Researcher: The surface this nanobody covers on its target, a bacterial VapC family toxin, takes in the N-terminal loop, neighbouring strands, a helical patch and a loop near the C-terminus.

Target: MKGKMPGTYLLDTAPLIYLMSNEDSVPSAVRRELADPGSEVFYSQISLWEIQIKYQLGKLPMSDEPAVVLPRELARYGFTKLDLTDAGIFGLSRLPSVHRDPFDRLLIVQAKLTGSTLVSPDKIFSKYPITIFW

Starting nanobody, numbered sequentially along the chain: QVQLVESGGGLVQAGGSLRLSCAASGFTIDYSNMYWYRQAPGKEREWVAAIIVVTGSTRYADSVKGRFTISRDNAKNTVYLQMNSLKPEDTAVYYCNVKINSLTEFSKYYWGQGTQVTVSA

Here is the predicted structure of the unmutated complex.
Amino acid sequence: MKGKMPGTYLLDTAPLIYLMSNEDSVPSAVRRELADPGSEVFYSQISLWEIQIKYQLGKLPMSDEPAVVLPRELARYGFTKLDLTDAGIFGLSRLPSVHRDPFDRLLIVQAKLTGSTLVSPDKIFSKYPITIFW
Amino acid sequence: QVQLVESGGGLVQAGGSLRLSCAASGFTIDYSNMYWYRQAPGKEREWVAAIIVVTGSTRYADSVKGRFTISRDNAKNTVYLQMNSLKPEDTAVYYCNVKINSLTEFSKYYWGQGTQVTVSA
Repeated sequence: MKGKMPGTYLLDTAPLIYLMSNEDSVPSAVRRELADPGSEVFYSQISLWEIQIKYQLGKLPMSDEPAVVLPRELARYGFTKLDLTDAGIFGLSRLPSVHRDPFDRLLIVQAKLTGSTLVSPDKIFSKYPITIFW
Repeated sequence: QVQLVESGGGLVQAGGSLRLSCAASGFTIDYSNMYWYRQAPGKEREWVAAIIVVTGSTRYADSVKGRFTISRDNAKNTVYLQMNSLKPEDTAVYYCNVKINSLTEFSKYYWGQGTQVTVSA
């Protein structure tokens, strides 16, 4: 009998939003892998920060404020929070200068430091030496 | 130069125990996920166990859960696989594996040479 190695994933902000509001925007293969109890699925505080900003700017409609919705939905999915560390912040200096988005760049460092596959539809991430799943 | 050297394999009767060691050099295990795989003759290599550095969690294939334990000793730069209640179907070459993360390059996987475990009925 073959054992399957558990997948280790870090969610980009967009997939996290999609899972809470419109799951059909996430490809079915991605949804299946994220739901596999053998998978280890992380989300970042950086994404919580980005969501909060978008909500306050009126760019992200939600059924309630992020402080109510996010803890509930993240617990329901069983995703593990990945805290930002000093190593994560200082690791920014080691990334190629591909683009300027500070949220994206911090997520890339977090994925690299944890050996995680980044779950994202955004093609900009393919310009970094990182494994992408969509 | 990254190297992994497995040891502790051998012949054991069913129900017995063995402890495998994986001595690492050229990197420190403190910051890397470490894995055990095995390959029986004529079969695909299969994952057995993992220790995930960021969370400290340990994960196991269903076929070994409850019988095998992965652990590490950072001071000795060594990963272990404690194998209890061994069965003939556990007979295989056991491999240690590491994923080395890099901020500037794709992550790279390294394998040891393997150590033979033979479980007789």

Modeller: Every structure and outcome here is computed, and none is confirmed by experiment. The binder's Tyr35 and Trp47 lie against the target's N-terminal loop, CDR2 meets target Glu40 and Phe42, and CDR3 reaches the helices and target Pro129 and Ile130. Each variant is compared with the reference, the best design so far.

Researcher: Is Y109N, in CDR3, favourable or unfavourable for binding?

Modeller: Unfavourable, as predicted. The variant has no reliable pose. Binder Tyr109 makes no lasting target contact, so contacts don't explain this; its ring may support the loop.

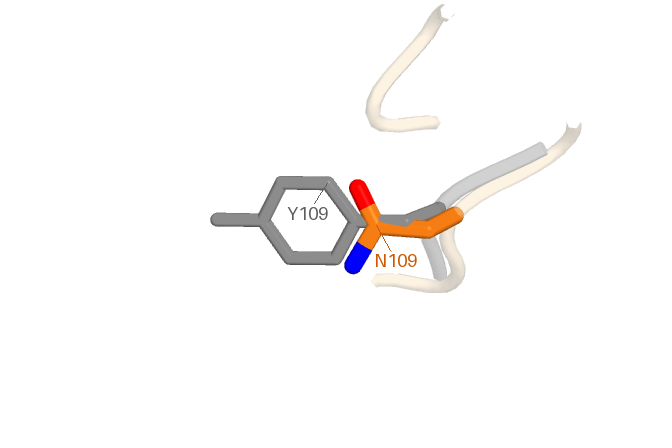
Y109N is shown with no target residue near enough to draw, in a scheme where old side chains are gray, new ones orange and target residues blue. These views use one predicted model apiece and draw its polar contacts as dashes; the description keeps to bonds found in a majority of the models.

Researcher: What's the binding verdict on I52F, in CDR2?

Modeller: Stronger predicted binding, so this becomes the reference. Ile52 has no stable contact, whereas the longer phenylalanine reaches target Pro6 and Glu40. That packing apparently outweighs losing the salt bridge from binder Arg59 to Glu40.

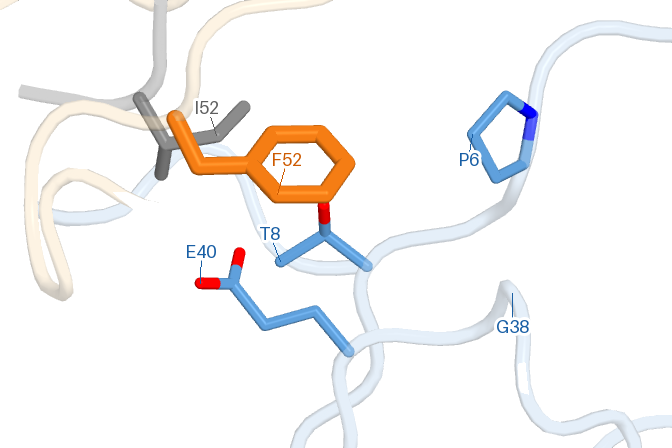
I52F is shown with target Pro6, Thr8, Gly38 and Glu40.

Researcher: Do Y35F in CDR1 and L103W in CDR3 together gain affinity?

Modeller: No, predicted affinity falls sharply. Tyr35 rests on target Met5, and Leu103 on target Arg94 and Leu113, but the variant cannot be placed with confidence. The missing hydroxyl, the bulky tryptophan or both could be responsible.

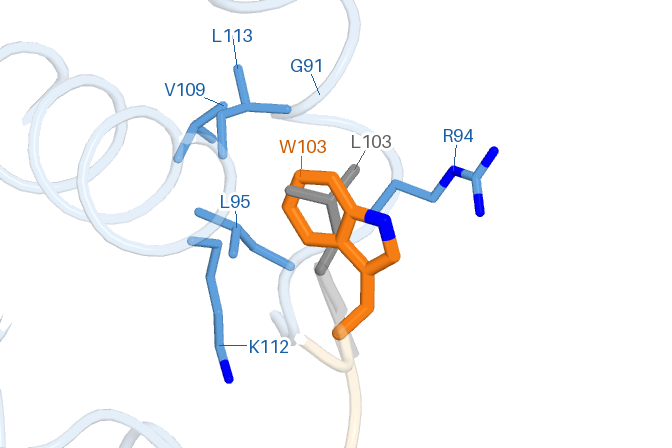
L103W is shown with target Gly91, Arg94, Leu95, Val109, Lys112 and Leu113.

Researcher: Is F106L, in CDR3, favourable or unfavourable?

Modeller: Unfavourable in the prediction. Both side chains touch target Pro129 and Ile130, so the partners alone don't explain it. A flat ring may cover them better than leucine does.

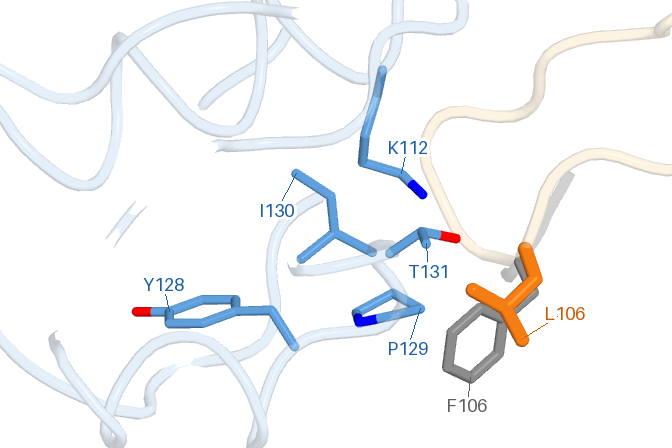
F106L is shown with target Lys112, Tyr128, Pro129, Ile130 and Thr131.

Researcher: What's the verdict on S57R, in CDR2?

Modeller: Binding is predicted to strengthen, and the change is kept. Serine only grazes target Glu40, while the long, positive arginine forms a salt bridge with it. Binder Thr55 also settles against that glutamate.

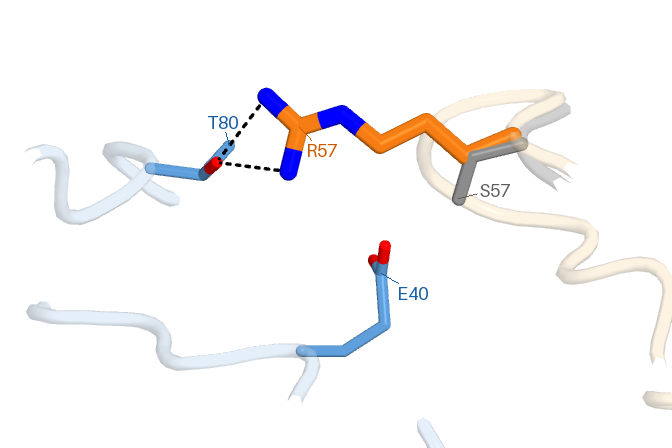
S57R is shown with target Glu40 and Thr80.

Researcher: Is T55I, in CDR2, a gain-of-affinity substitution?

Modeller: No, it greatly reduces predicted affinity. Isoleucine keeps contact with target Phe42 but lacks the hydroxyl for Thr55's hydrogen bond to target Glu40. Binder Phe52 also leaves Glu40, and binder Val54 leaves Phe42, suggesting that the loop fits poorly with these neighbours.

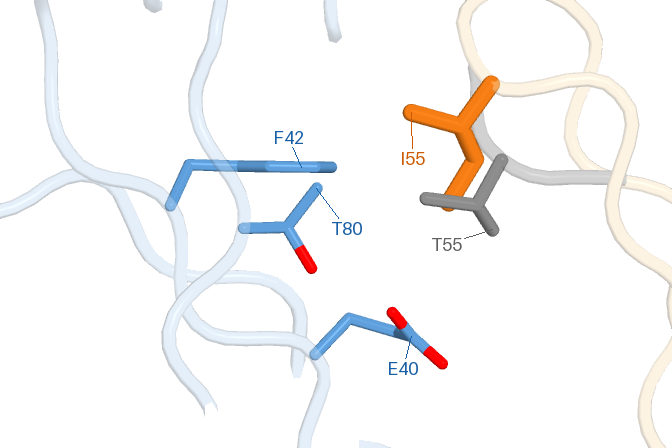
T55I is shown with target Glu40, Phe42 and Thr80.

Researcher: Does N33V, in CDR1, help or hurt binding?

Modeller: It is expected to hurt. Asparagine brushes target Thr8 and Thr114, and valine brushes Thr114 and Gly115. Binder Tyr31 gains target Leu113, and binder Phe52 trades target Glu40 for Met5 and Thr8. Binder Val54 loses target Phe42 and Thr114, so the cost may lie in displacing CDR2.

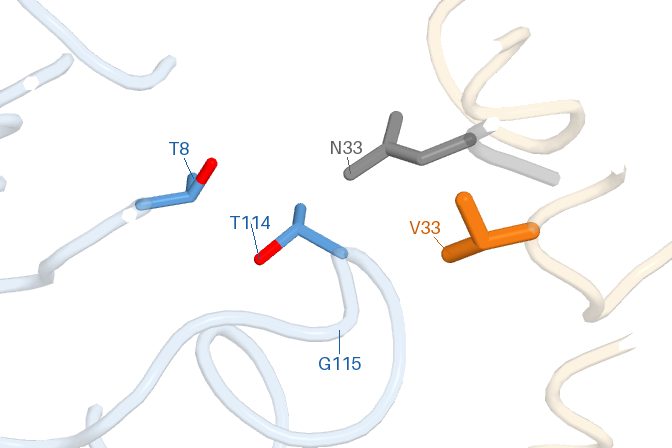
N33V is shown with target Thr8, Thr114 and Gly115.

Researcher: What's the verdict on R59S in CDR2 with Y109F in CDR3?

Modeller: No real change is predicted, and the reference stays. In it, Arg59 lies against target Pro6, hydrogen-bonds to the Gly38 backbone and again pairs with Glu40. Serine merely skims Pro6 and Gly38, and binder Arg57 loses its salt bridge too. Phe109 sits more firmly on target Met5 than tyrosine does, which may compensate, though the effects can't be separated.

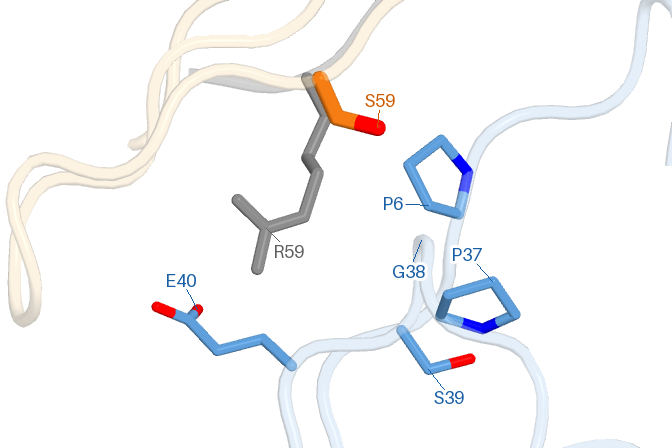
R59S is shown with target Pro6, Pro37, Gly38, Ser39 and Glu40.

Researcher: Does L103Y raise affinity?

Modeller: No, modelled affinity drops steeply. Tyrosine keeps target Arg94 and adds Gly91, Val109 and Lys112, but gives up Leu113. Binder Asn101 gains a hydrogen bond to the Lys112 backbone, while binder Lys99 and Thr104 lose packing on target Gly115 and Arg94. The ring probably fits these helices less well than leucine, despite touching more residues.

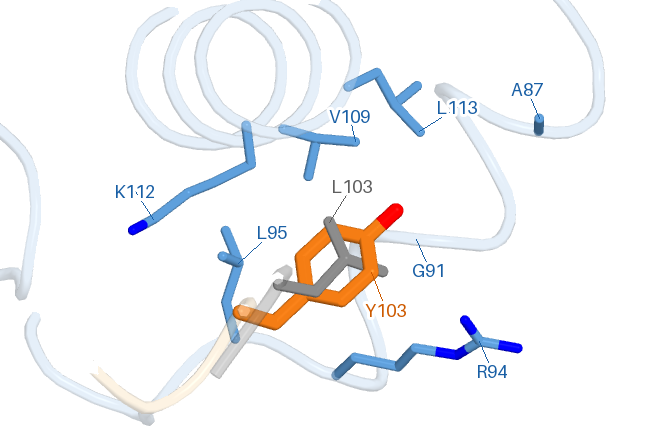
L103Y is shown with target Ala87, Gly91, Arg94, Leu95, Val109, Lys112 and Leu113.

Researcher: Is V54Q in CDR2 with L103E favourable or unfavourable?

Modeller: Strongly unfavourable by prediction, with no dependable pose. Val54 normally meets target Phe42 and Thr114, and Leu103 meets target Arg94 and Leu113. Both changes put polar groups onto largely nonpolar contacts, but neither can be blamed individually.

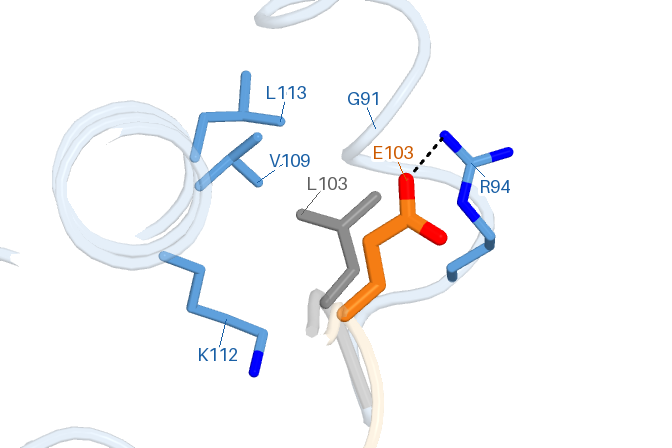
L103E is shown with target Gly91, Arg94, Val109, Lys112 and Leu113.

Researcher: What's the binding verdict on N33K?

Modeller: Much weaker predicted binding. Asn33 lightly touches target Thr8 and Thr114, and with lysine no convincing pose emerges. Given the valine result too, this spot may prefer a compact polar side chain.

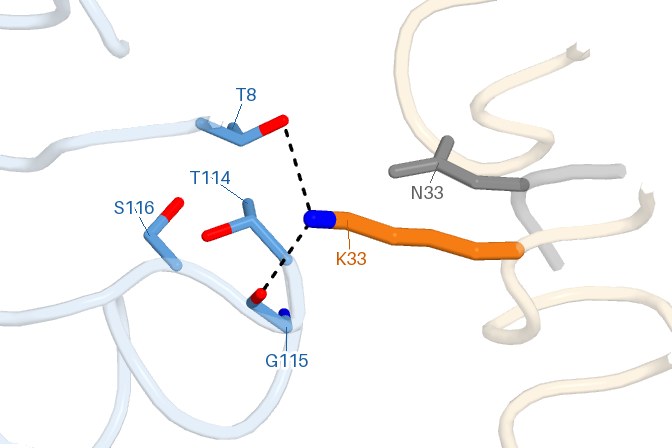
N33K is shown with target Thr8, Thr114, Gly115 and Ser116.

Researcher: Do F52I and T55I together gain affinity?

Modeller: Yes, predicted affinity improves greatly, making this the reference. Where Phe52 touches target Pro6 and Glu40, Ile52 sits on Phe42 and Thr114. Ile55 gives up threonine's hydrogen bond to Glu40 and only skims target Phe42 and Leu82. Binder Tyr31 gains target Leu113, binder Asn33 hydrogen-bonds to the Thr114 backbone, and framework Glu46 reaches target Gly3. Binder Val54 loses Phe42, and binder Arg59 loses packing on Pro6 and Gly38.

Each isoleucine fared worse in an earlier setting, so the pair probably works by letting the whole binder reseat.

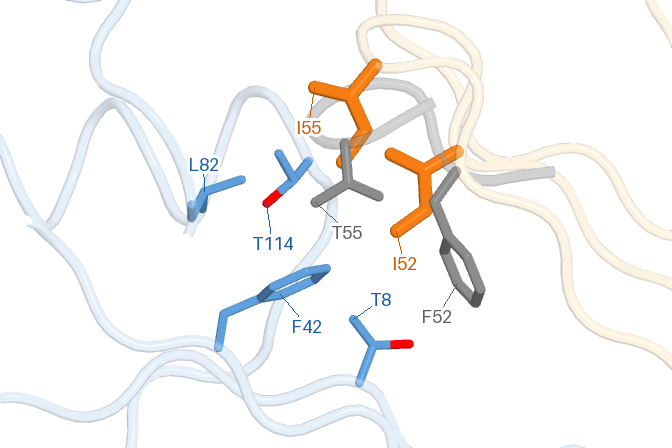
F52I and T55I are shown with target Thr8, Phe42, Leu82 and Thr114, the old binder laid onto the new pose.

Researcher: Is R57K favourable or unfavourable?

Modeller: Neither; it looks neutral in the prediction, so arginine stays. Lysine keeps the salt bridge to target Glu40 and also lies against it, while binder Ala50 picks up target Met5. Either positive side chain seems to serve.

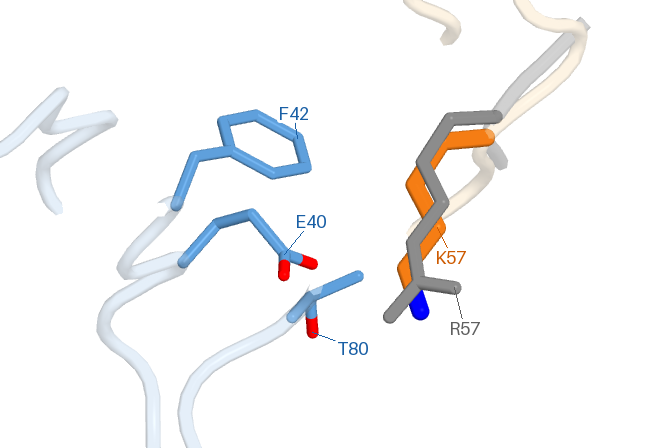
R57K is shown with target Glu40, Phe42 and Thr80.

Researcher: What's the verdict on Y31I, in CDR1?

Modeller: Far weaker computed binding. Tyrosine rests on target Leu113, whereas isoleucine finds no lasting partner. Binder Asn33 loses its hydrogen bond, and binder Glu46 and Ile52 leave target Gly3 and Phe42. New contacts from binder Val54, Ile55 and Thr104 don't compensate, so the ring may anchor the reseated pose.

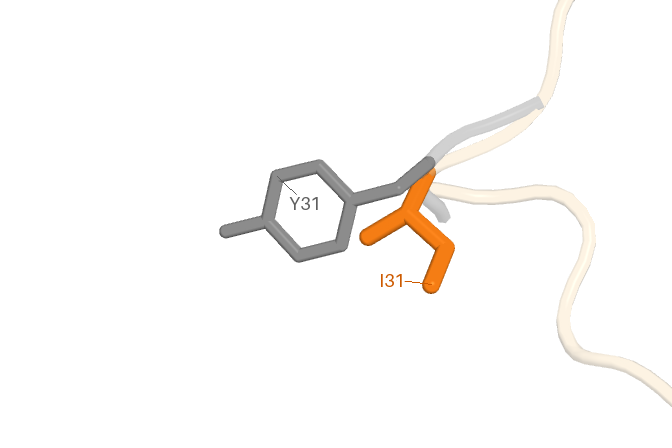
Y31I is shown with the old binder laid onto the new pose and no target residue near enough to draw.

Researcher: Is N101L, in CDR3, a gain-of-affinity substitution?

Modeller: No, it lowers predicted affinity. Asparagine grazes target Lys112 through Gly115, and leucine presses more closely on Leu113, Thr114 and Gly115. Binder Arg59 regains target Pro6, but binder Val54 loses Thr114. Leucine may crowd this stretch.

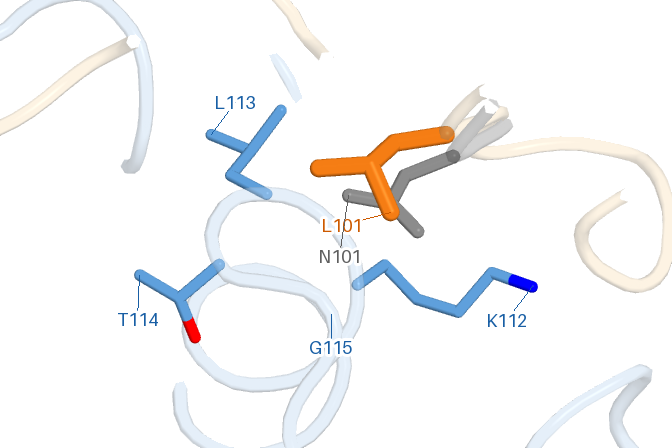
N101L is shown with target Lys112, Leu113, Thr114 and Gly115.

Researcher: Which design comes out best overall?

Modeller: The one carrying T55I and S57R, with Ile52 restored, which is predicted to bind far better than the start.

Final nanobody: QVQLVESGGGLVQAGGSLRLSCAASGFTIDYSNMYWYRQAPGKEREWVAAIIVVIGRTRYADSVKGRFTISRDNAKNTVYLQMNSLKPEDTAVYYCNVKINSLTEFSKYYWGQGTQVTVSA

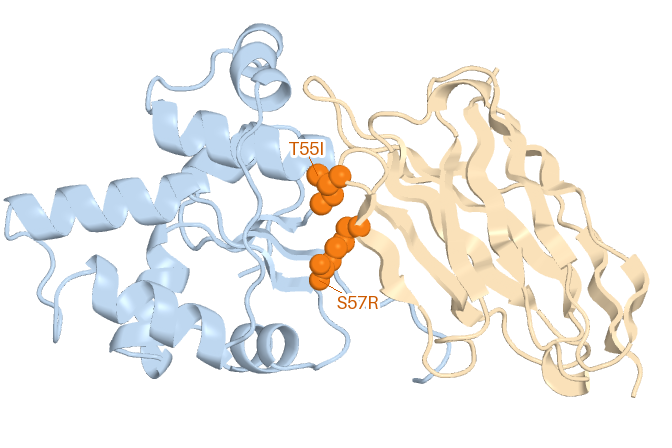
The whole final complex shows the target in pale blue, the binder in pale orange and the side chains that differ from the start as orange spheres.

Researcher: What does this target want from a binder?

Modeller: The predictions favour well-fitted nonpolar contacts: binder Leu103 on the helices, an aromatic Phe106 on target Pro129 and Ile130, and Tyr31 on target Leu113. Binder Ile52 covers target Phe42 and Thr114, aided by Val54 and paired with Ile55, while binder Tyr35 and Trp47 hold the N-terminal loop.

They also favour arginine or lysine at binder position 57, facing target Glu40. The target's backbone from Lys112 to Gly115 takes hydrogen bonds from binder Asn33, Lys99, Ser102 and Glu105.

In the binder, they argue against large rings at 103, valine or lysine at 33, leucine at 101, Ile55 alongside Phe52, and removing the rings at 31, 106 or 109.